Mutating a minibinder against a Hydrogenophaga type 1 glutamine amidotransferase

The target was a type 1 glutamine amidotransferase from Hydrogenophaga.

Target sequence: AVLGGAWSANDDRPTLRQAEALILEADALGIPVIGHCLGGQLMARAFGGRVERLPKPEVGWWPITRTDSLAAREWLGEAEQATVYQWHQDNFVELPPGAELLASSSTCAHQAFALRQHLAMQFHIEITPAKIELWMEEPGHAYPVNVLLHRDSVQDPASMHAATQRHQSGSQAMADRIYRVWRSRWPG

Starting minibinder: MEEEKFERLRPLIGGRRLGLMLVEDEDDADEYIERIAERLGVDPDDVEMIPVDEVSFILIRSKS

Backbone model:
Amino acid sequence: AVLGGAWSANDDRPTLRQAEALILEADALGIPVIGHCLGGQLMARAFGGRVERLPKPEVGWWPITRTDSLAAREWLGEAEQATVYQWHQDNFVELPPGAELLASSSTCAHQAFALRQHLAMQFHIEITPAKIELWMEEPGHAYPVNVLLHRDSVQDPASMHAATQRHQSGSQAMADRIYRVWRSRWPG
Amino acid sequence: MEEEKFERLRPLIGGRRLGLMLVEDEDDADEYIERIAERLGVDPDDVEMIPVDEVSFILIRSKS
């Protein structure tokens, strides 16, 4: 997988611009859109927000803090904090007009937003332990260097393995909730 | 070639389409479709995954 940090929503690629057009078409038709990481960033761009590279990457299992809004409680649940999987450095630094911020982390102020029936997330609720191993082992990644350079936002492999054991069940429960809310928005 | 994939997507957005999910690419589409269908409580036959470059579009349809 080309995983957070390898590709940018801002790259000059026709397929990324075509993805944005499709998102707008889905919105015009009332089709709820949910996006993860790069997909969320494309949603932000499509709806008039802005994506930029953050000063440091965010990689591994890190807490997010839910905002106090009704939308945030509906999508993310009642718990004020949750630990989610991150693999990114780009972020939707400016939310689209009308979007509501749902969560933040210490490294990344905009972790999720809701707009109409749509949800965009910077974090990876779809992640599996097998995928985490693949991502850590992918040659050519900046991860090994970033582990050394950004200890406060990039988990080393041993910490990530331990955190995966601790947090994967909670992450799955969060994904089940989020996807249930998303399904509740489907027309008909 | 990539334009052809997007052309395939445009008719899928209209009609009786329920939701669109964007995920990063996955090599084993059948395994992913089964997993996501189970999580969503839908028939896997109602789920279509169209990988395009770095992003995969997962379209959820209604049969009725």

All structures and outcomes here were computed, and none was confirmed by experiment.

The first variant carried M21→A, in the binder's first strand, where methionine had rested against the target's I34, H36, Y179 and W182. With this mutation, predicted binding appeared essentially unaffected, and the starting design remained the incumbent. Alanine reached only W182, and binder R39 lost its hydrogen bond to the backbone of target Q172. For all its contacts, the methionine side chain seemed to contribute little.

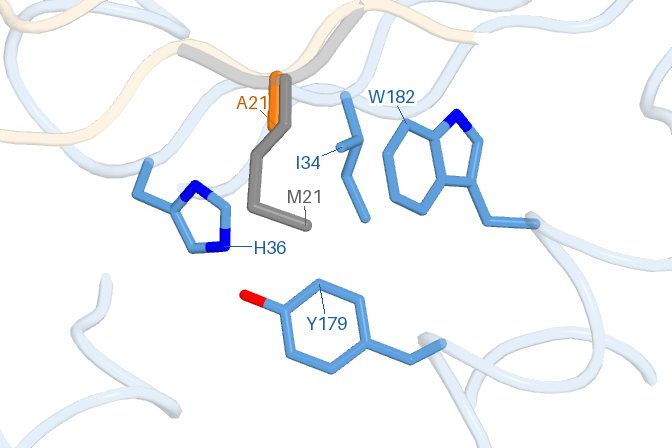
M21→A beside target I34, H36, Y179 and W182, with the old side chain gray, the new one orange and target residues blue. The close-ups each come from a single predicted structure, whose polar contacts are dashed; the discussion ignores those that don't recur across predictions.

Next came L22→E + Y32→H. Binder L22 had nestled against target I23 and G39 while its backbone paired with I34 and H36; Y32, in the binder's second helix, only grazed target E126. The modeled complex suggested much looser binding than the incumbent's, and the pair was dropped. Glutamate occupied much the same site but lost the backbone pairing with target H36. Burying a carboxylate beside target I23 and V33 was probably costly, although a share for Y32→H could not be excluded.

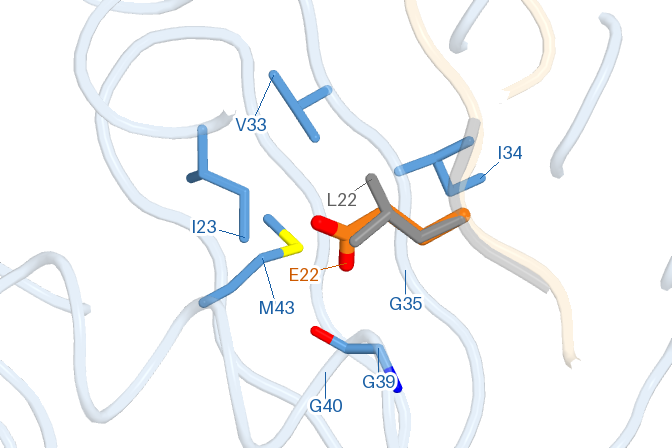
L22→E among target I23, V33, I34, G35, G39, G40 and M43.

V55→I altered a residue of the binder's third strand that touched target L38. Predicted binding by this variant surpassed that of the incumbent, which it replaced. Isoleucine kept L38 and also reached target L42, so its extra carbon plausibly filled hydrophobic space along that helix. Elsewhere, binder D25 and D27 took over from E26 as salt-bridge partners of target K131.

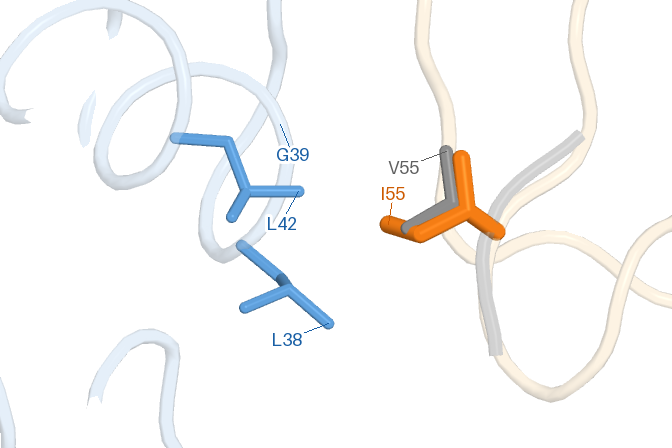
V55→I with target L38, G39 and L42.

On that new background, E2→Y changed a residue of the binder's first helix that lay against target T15. Computed binding appeared about the same, and the incumbent stayed. Tyrosine also met only T15, suggesting that this spot offered an aromatic ring nothing extra. Target K131 switched back to binder E26, a hint that its choice of partner mattered little.

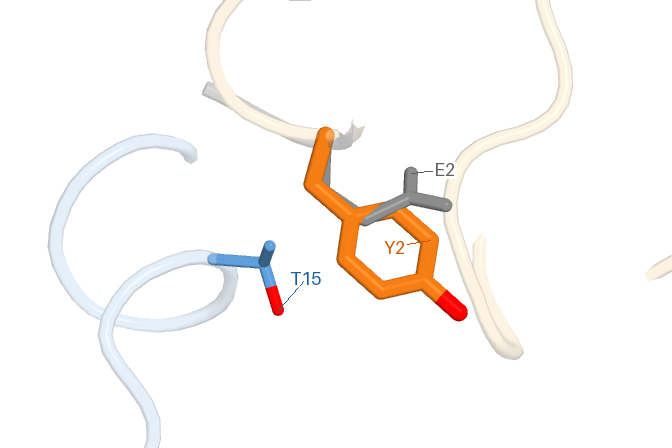
E2→Y next to target T15.

F57→I replaced a third-strand ring that contacted target A19 and L22. The model indicated no real change in binding, and the mutation was not kept. Isoleucine held on to target L22 but no longer reached A19, so a smaller hydrophobic group apparently sufficed.

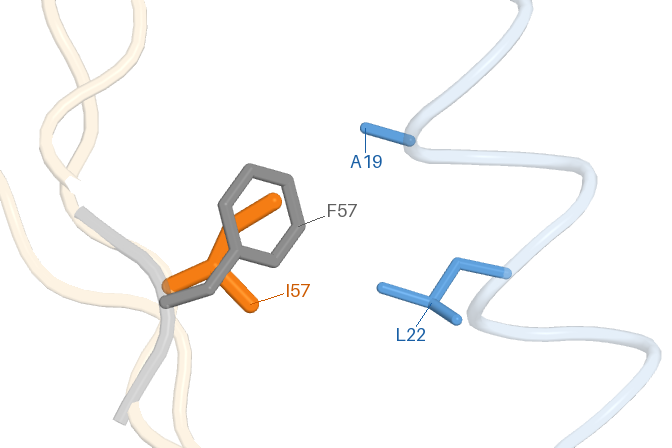
F57→I facing target A19 and L22.

I13→S + L22→R changed both binder I13, which leaned from the first helix onto target L22, E25 and A26, and the strand leucine beside target I23 and G39. This variant trailed the incumbent in predicted binding and was set aside. The binder shifted on the target, serine made no lasting contact, and arginine lay against target L38 and G39, giving up I23 and the backbone pairing with H36. Either loss of a hydrophobic side chain could have been responsible.

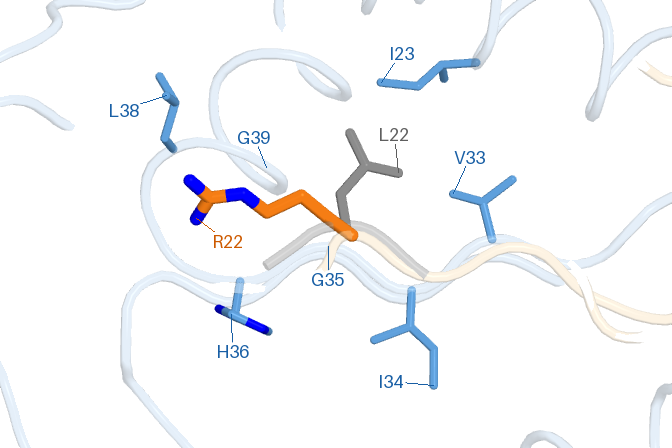
L22→R with target I23, V33, I34, G35, H36, L38 and G39.

E54→M fell in a binder loop, where glutamate had both touched and hydrogen-bonded to target W7. In its presence, modeled binding appeared unaffected, leaving the incumbent in place. Methionine lost the hydrogen bond, stayed against W7 and added target V2. Perhaps the exchange was even, or neither interaction counted for much.

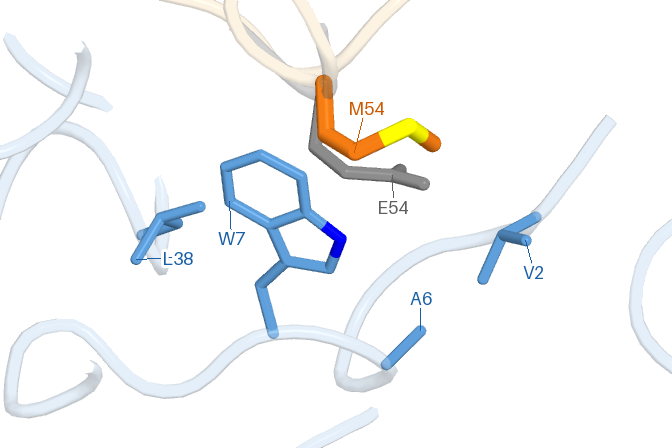
E54→M near target V2, A6, W7 and L38.

R39→Y + E54→K combined another replacement of that W7 partner with a mutation in the binder's second helix. There, R39 had formed a salt bridge with target D176, hydrogen-bonded to the Q172 backbone and lain along Y179. The modeled complex pointed to looser binding than the incumbent's, and neither mutation was retained. Tyrosine contacted target A175, D176 and Y179 without either polar interaction, while lysine touched W7 without a hydrogen bond. This variant alone could not apportion the loss.

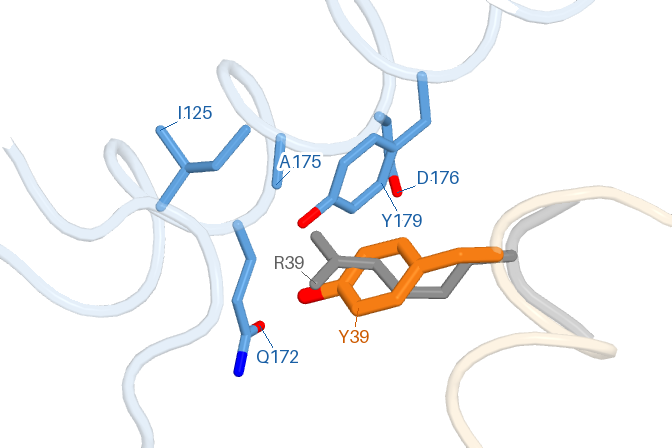
R39→Y, from the double mutant, with target I125, Q172, A175, D176 and Y179.

M21→E returned to the strand position surrounded by target I34, H36, Y179 and W182. Its predicted binding resembled that of the incumbent, which stood. Glutamate preserved those contacts and hydrogen-bonded to H36 and Y179, which may have paid for bringing a charge into the interface.

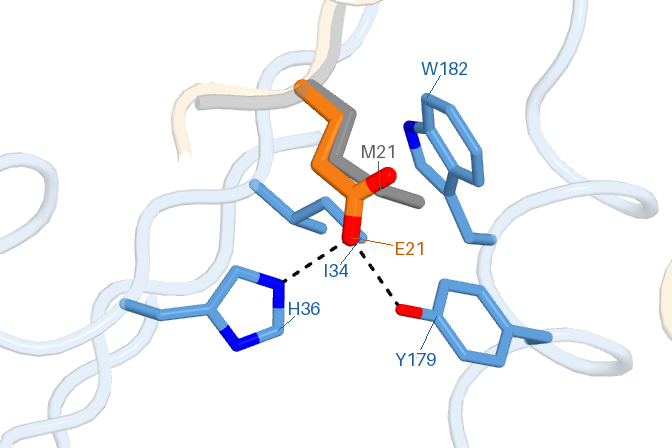
M21→E among target I34, H36, Y179 and W182.

R39→Y was then made alone, replacing the arginine that engaged target Q172, D176 and Y179. Computed binding appeared diminished, so arginine was kept. Tyrosine again lay against target A175, D176 and Y179, and the salt bridges from binder D25 and D27 to target K131 also vanished. This mutation was thus enough to hurt without E54→K, most likely because a neutral ring could not replace arginine's charge pairing and hydrogen bond.

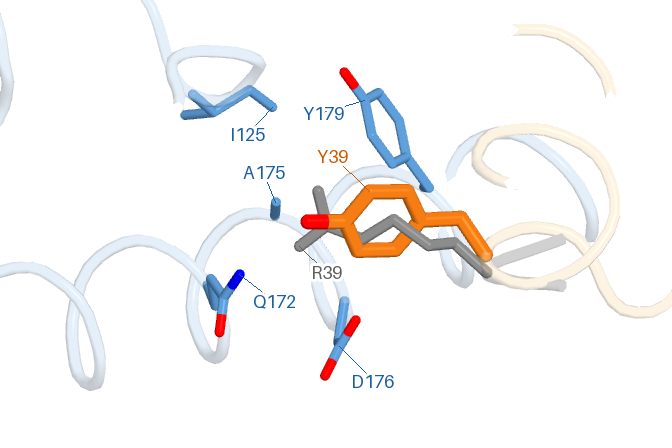
R39→Y alone, with target I125, Q172, A175, D176 and Y179.

L22→Y put an aromatic ring where the binder's leucine had met target I23 and G39 and paired with I34 and H36. The model suggested greatly loosened binding, and the incumbent was unchanged. Tyrosine contacted only target L38, and the position's backbone hydrogen bonds were gone. The ring was probably too bulky to fit while the strands stayed paired. Together with the glutamate and arginine variants, this argued for a site suited to a moderately sized, nonpolar side chain.

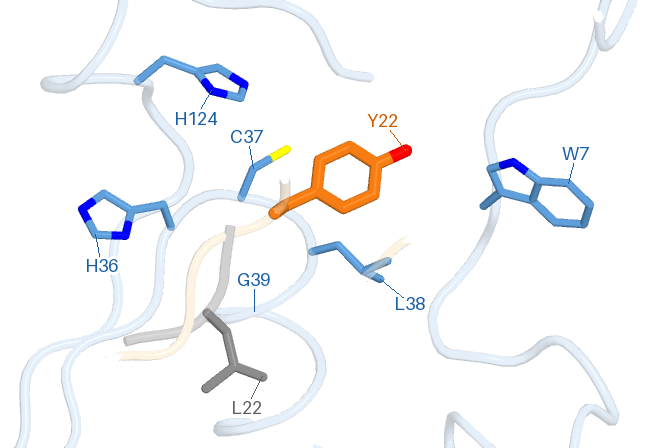
L22→Y, with the old binder superposed on the new pose, near target W7, H36, C37, L38, G39 and H124.

In G14→R + E54→Q, the glycine of the binder's first helix had scarcely brushed target L29, and the glutamate was the one hydrogen-bonded to target W7. Predicted binding exceeded the incumbent's, and both mutations were carried forward with V55→I. Arginine lay against target E25 and formed a salt bridge with it, binder I13 gained target I31, and glutamine stayed on W7 without the hydrogen bond. The new charge pair seemed the likelier cause, given the indifference to E54→M, but neither mutation was tested separately.

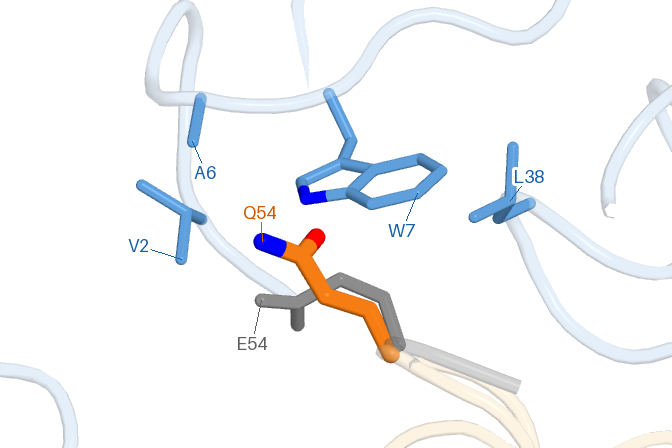
E54→Q near target V2, A6, W7 and L38.

R17→P lay in the loop leading into the binder's first strand, where arginine had made only glancing contact with target I31 and P187. With proline present, modeled binding appeared enhanced, and this variant became the incumbent. Proline settled against I31, which binder I13 no longer touched. Its ring suited that nonpolar neighbor and may also have stiffened the loop; the swap of contacts alone did not explain the gain.

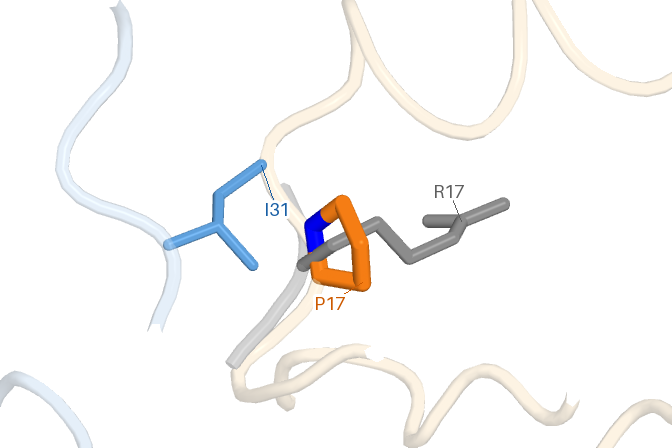
R17→P beside target I31.

I36→M changed a second-helix residue resting on target Y179. The modeled complex suggested no change in binding relative to the incumbent, so isoleucine stayed. Methionine made the same contact, and either nonpolar side chain apparently covered the ring adequately.

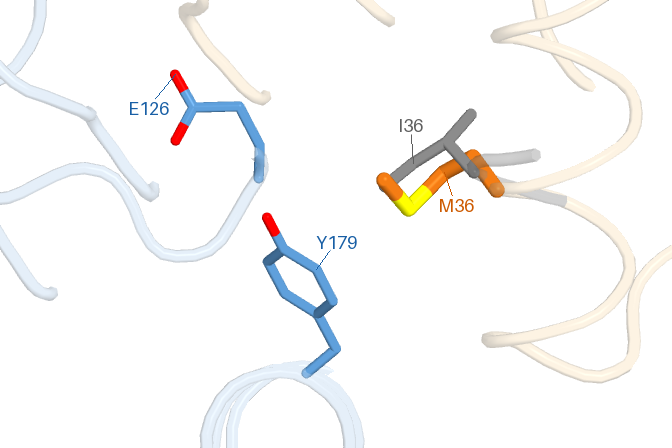
I36→M with target E126 and Y179.

L9→N replaced a leucine of the binder's first helix that touched target L22. The variant fell behind the incumbent in predicted binding and was discarded. Asparagine found no stable partner, and the helix's contacts rearranged: binder P11 and L12 met target L22 and binder R10 paired with target E25, while binder E2 and F6 lost target T15. The leucine had probably helped seat the helix through a hydrophobic contact that a polar amide could not supply.

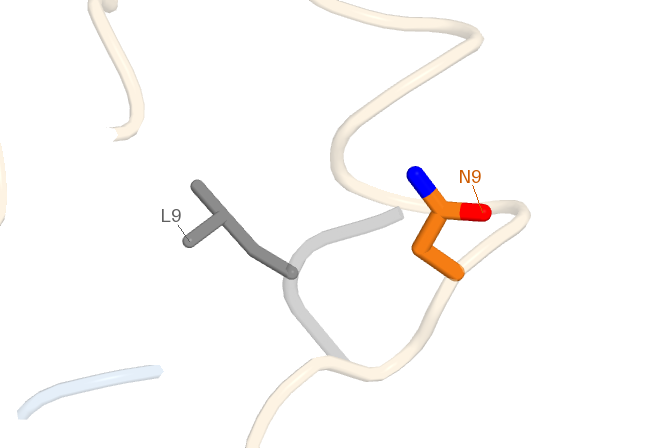
L9→N, with the old binder superposed on the new pose and no target residue near enough to draw.

F6→I + V23→M changed a first-helix ring lying against target T15, Q18 and A19 and a first-strand valine touching target H36. With both present, computed binding appeared about the same, and the incumbent held. Isoleucine contacted target Q18 and L22, and methionine extended from H36 to E126, while binder E24 and R39 lost hydrogen bonds to the target backbone. Gains and losses may have canceled.

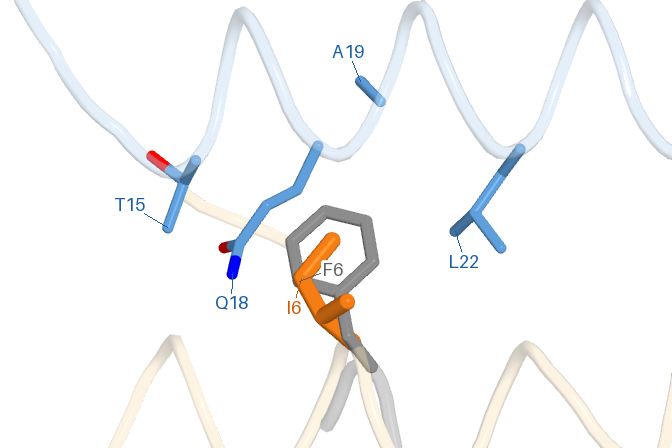
F6→I facing target T15, Q18, A19 and L22.

The best design overall carried G14→R + R17→P + E54→Q + V55→I. It was predicted to bind far better than the start, with a confidently modeled interface.

Final sequence: MEEEKFERLRPLIRGRPLGLMLVEDEDDADEYIERIAERLGVDPDDVEMIPVDQISFILIRSKS

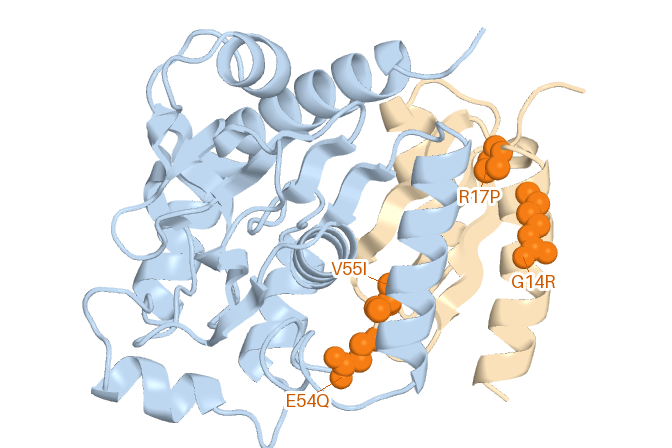
The whole final complex, with the target pale blue, the binder pale orange and side chains differing from the start as orange spheres.

The predictions favored a binder whose first strand paired through the backbones of L20 and L22 with target P32, I34 and H36, with leucine at binder position 22 fitted against target I23 and G39. Around that core they favored nonpolar side chains: leucine at binder position 9 for target L22, proline at 17 for target I31, and isoleucine at 55 for target L38 and L42. Arginine was preferred at binder position 39, opposite target D176, and probably at 14, opposite target E25. Binder L18, L40, V42 and I60 covered the region around target W186 but were never varied, while positions 2, 21, 36, 54 and 57, and 6 and 23 together, accepted substitutions with little predicted effect. The changes to avoid were a bulky ring or, probably, a charge at binder position 22, a polar residue at 9 and possibly 13, and trading the salt bridge at 39 for aromatic contact.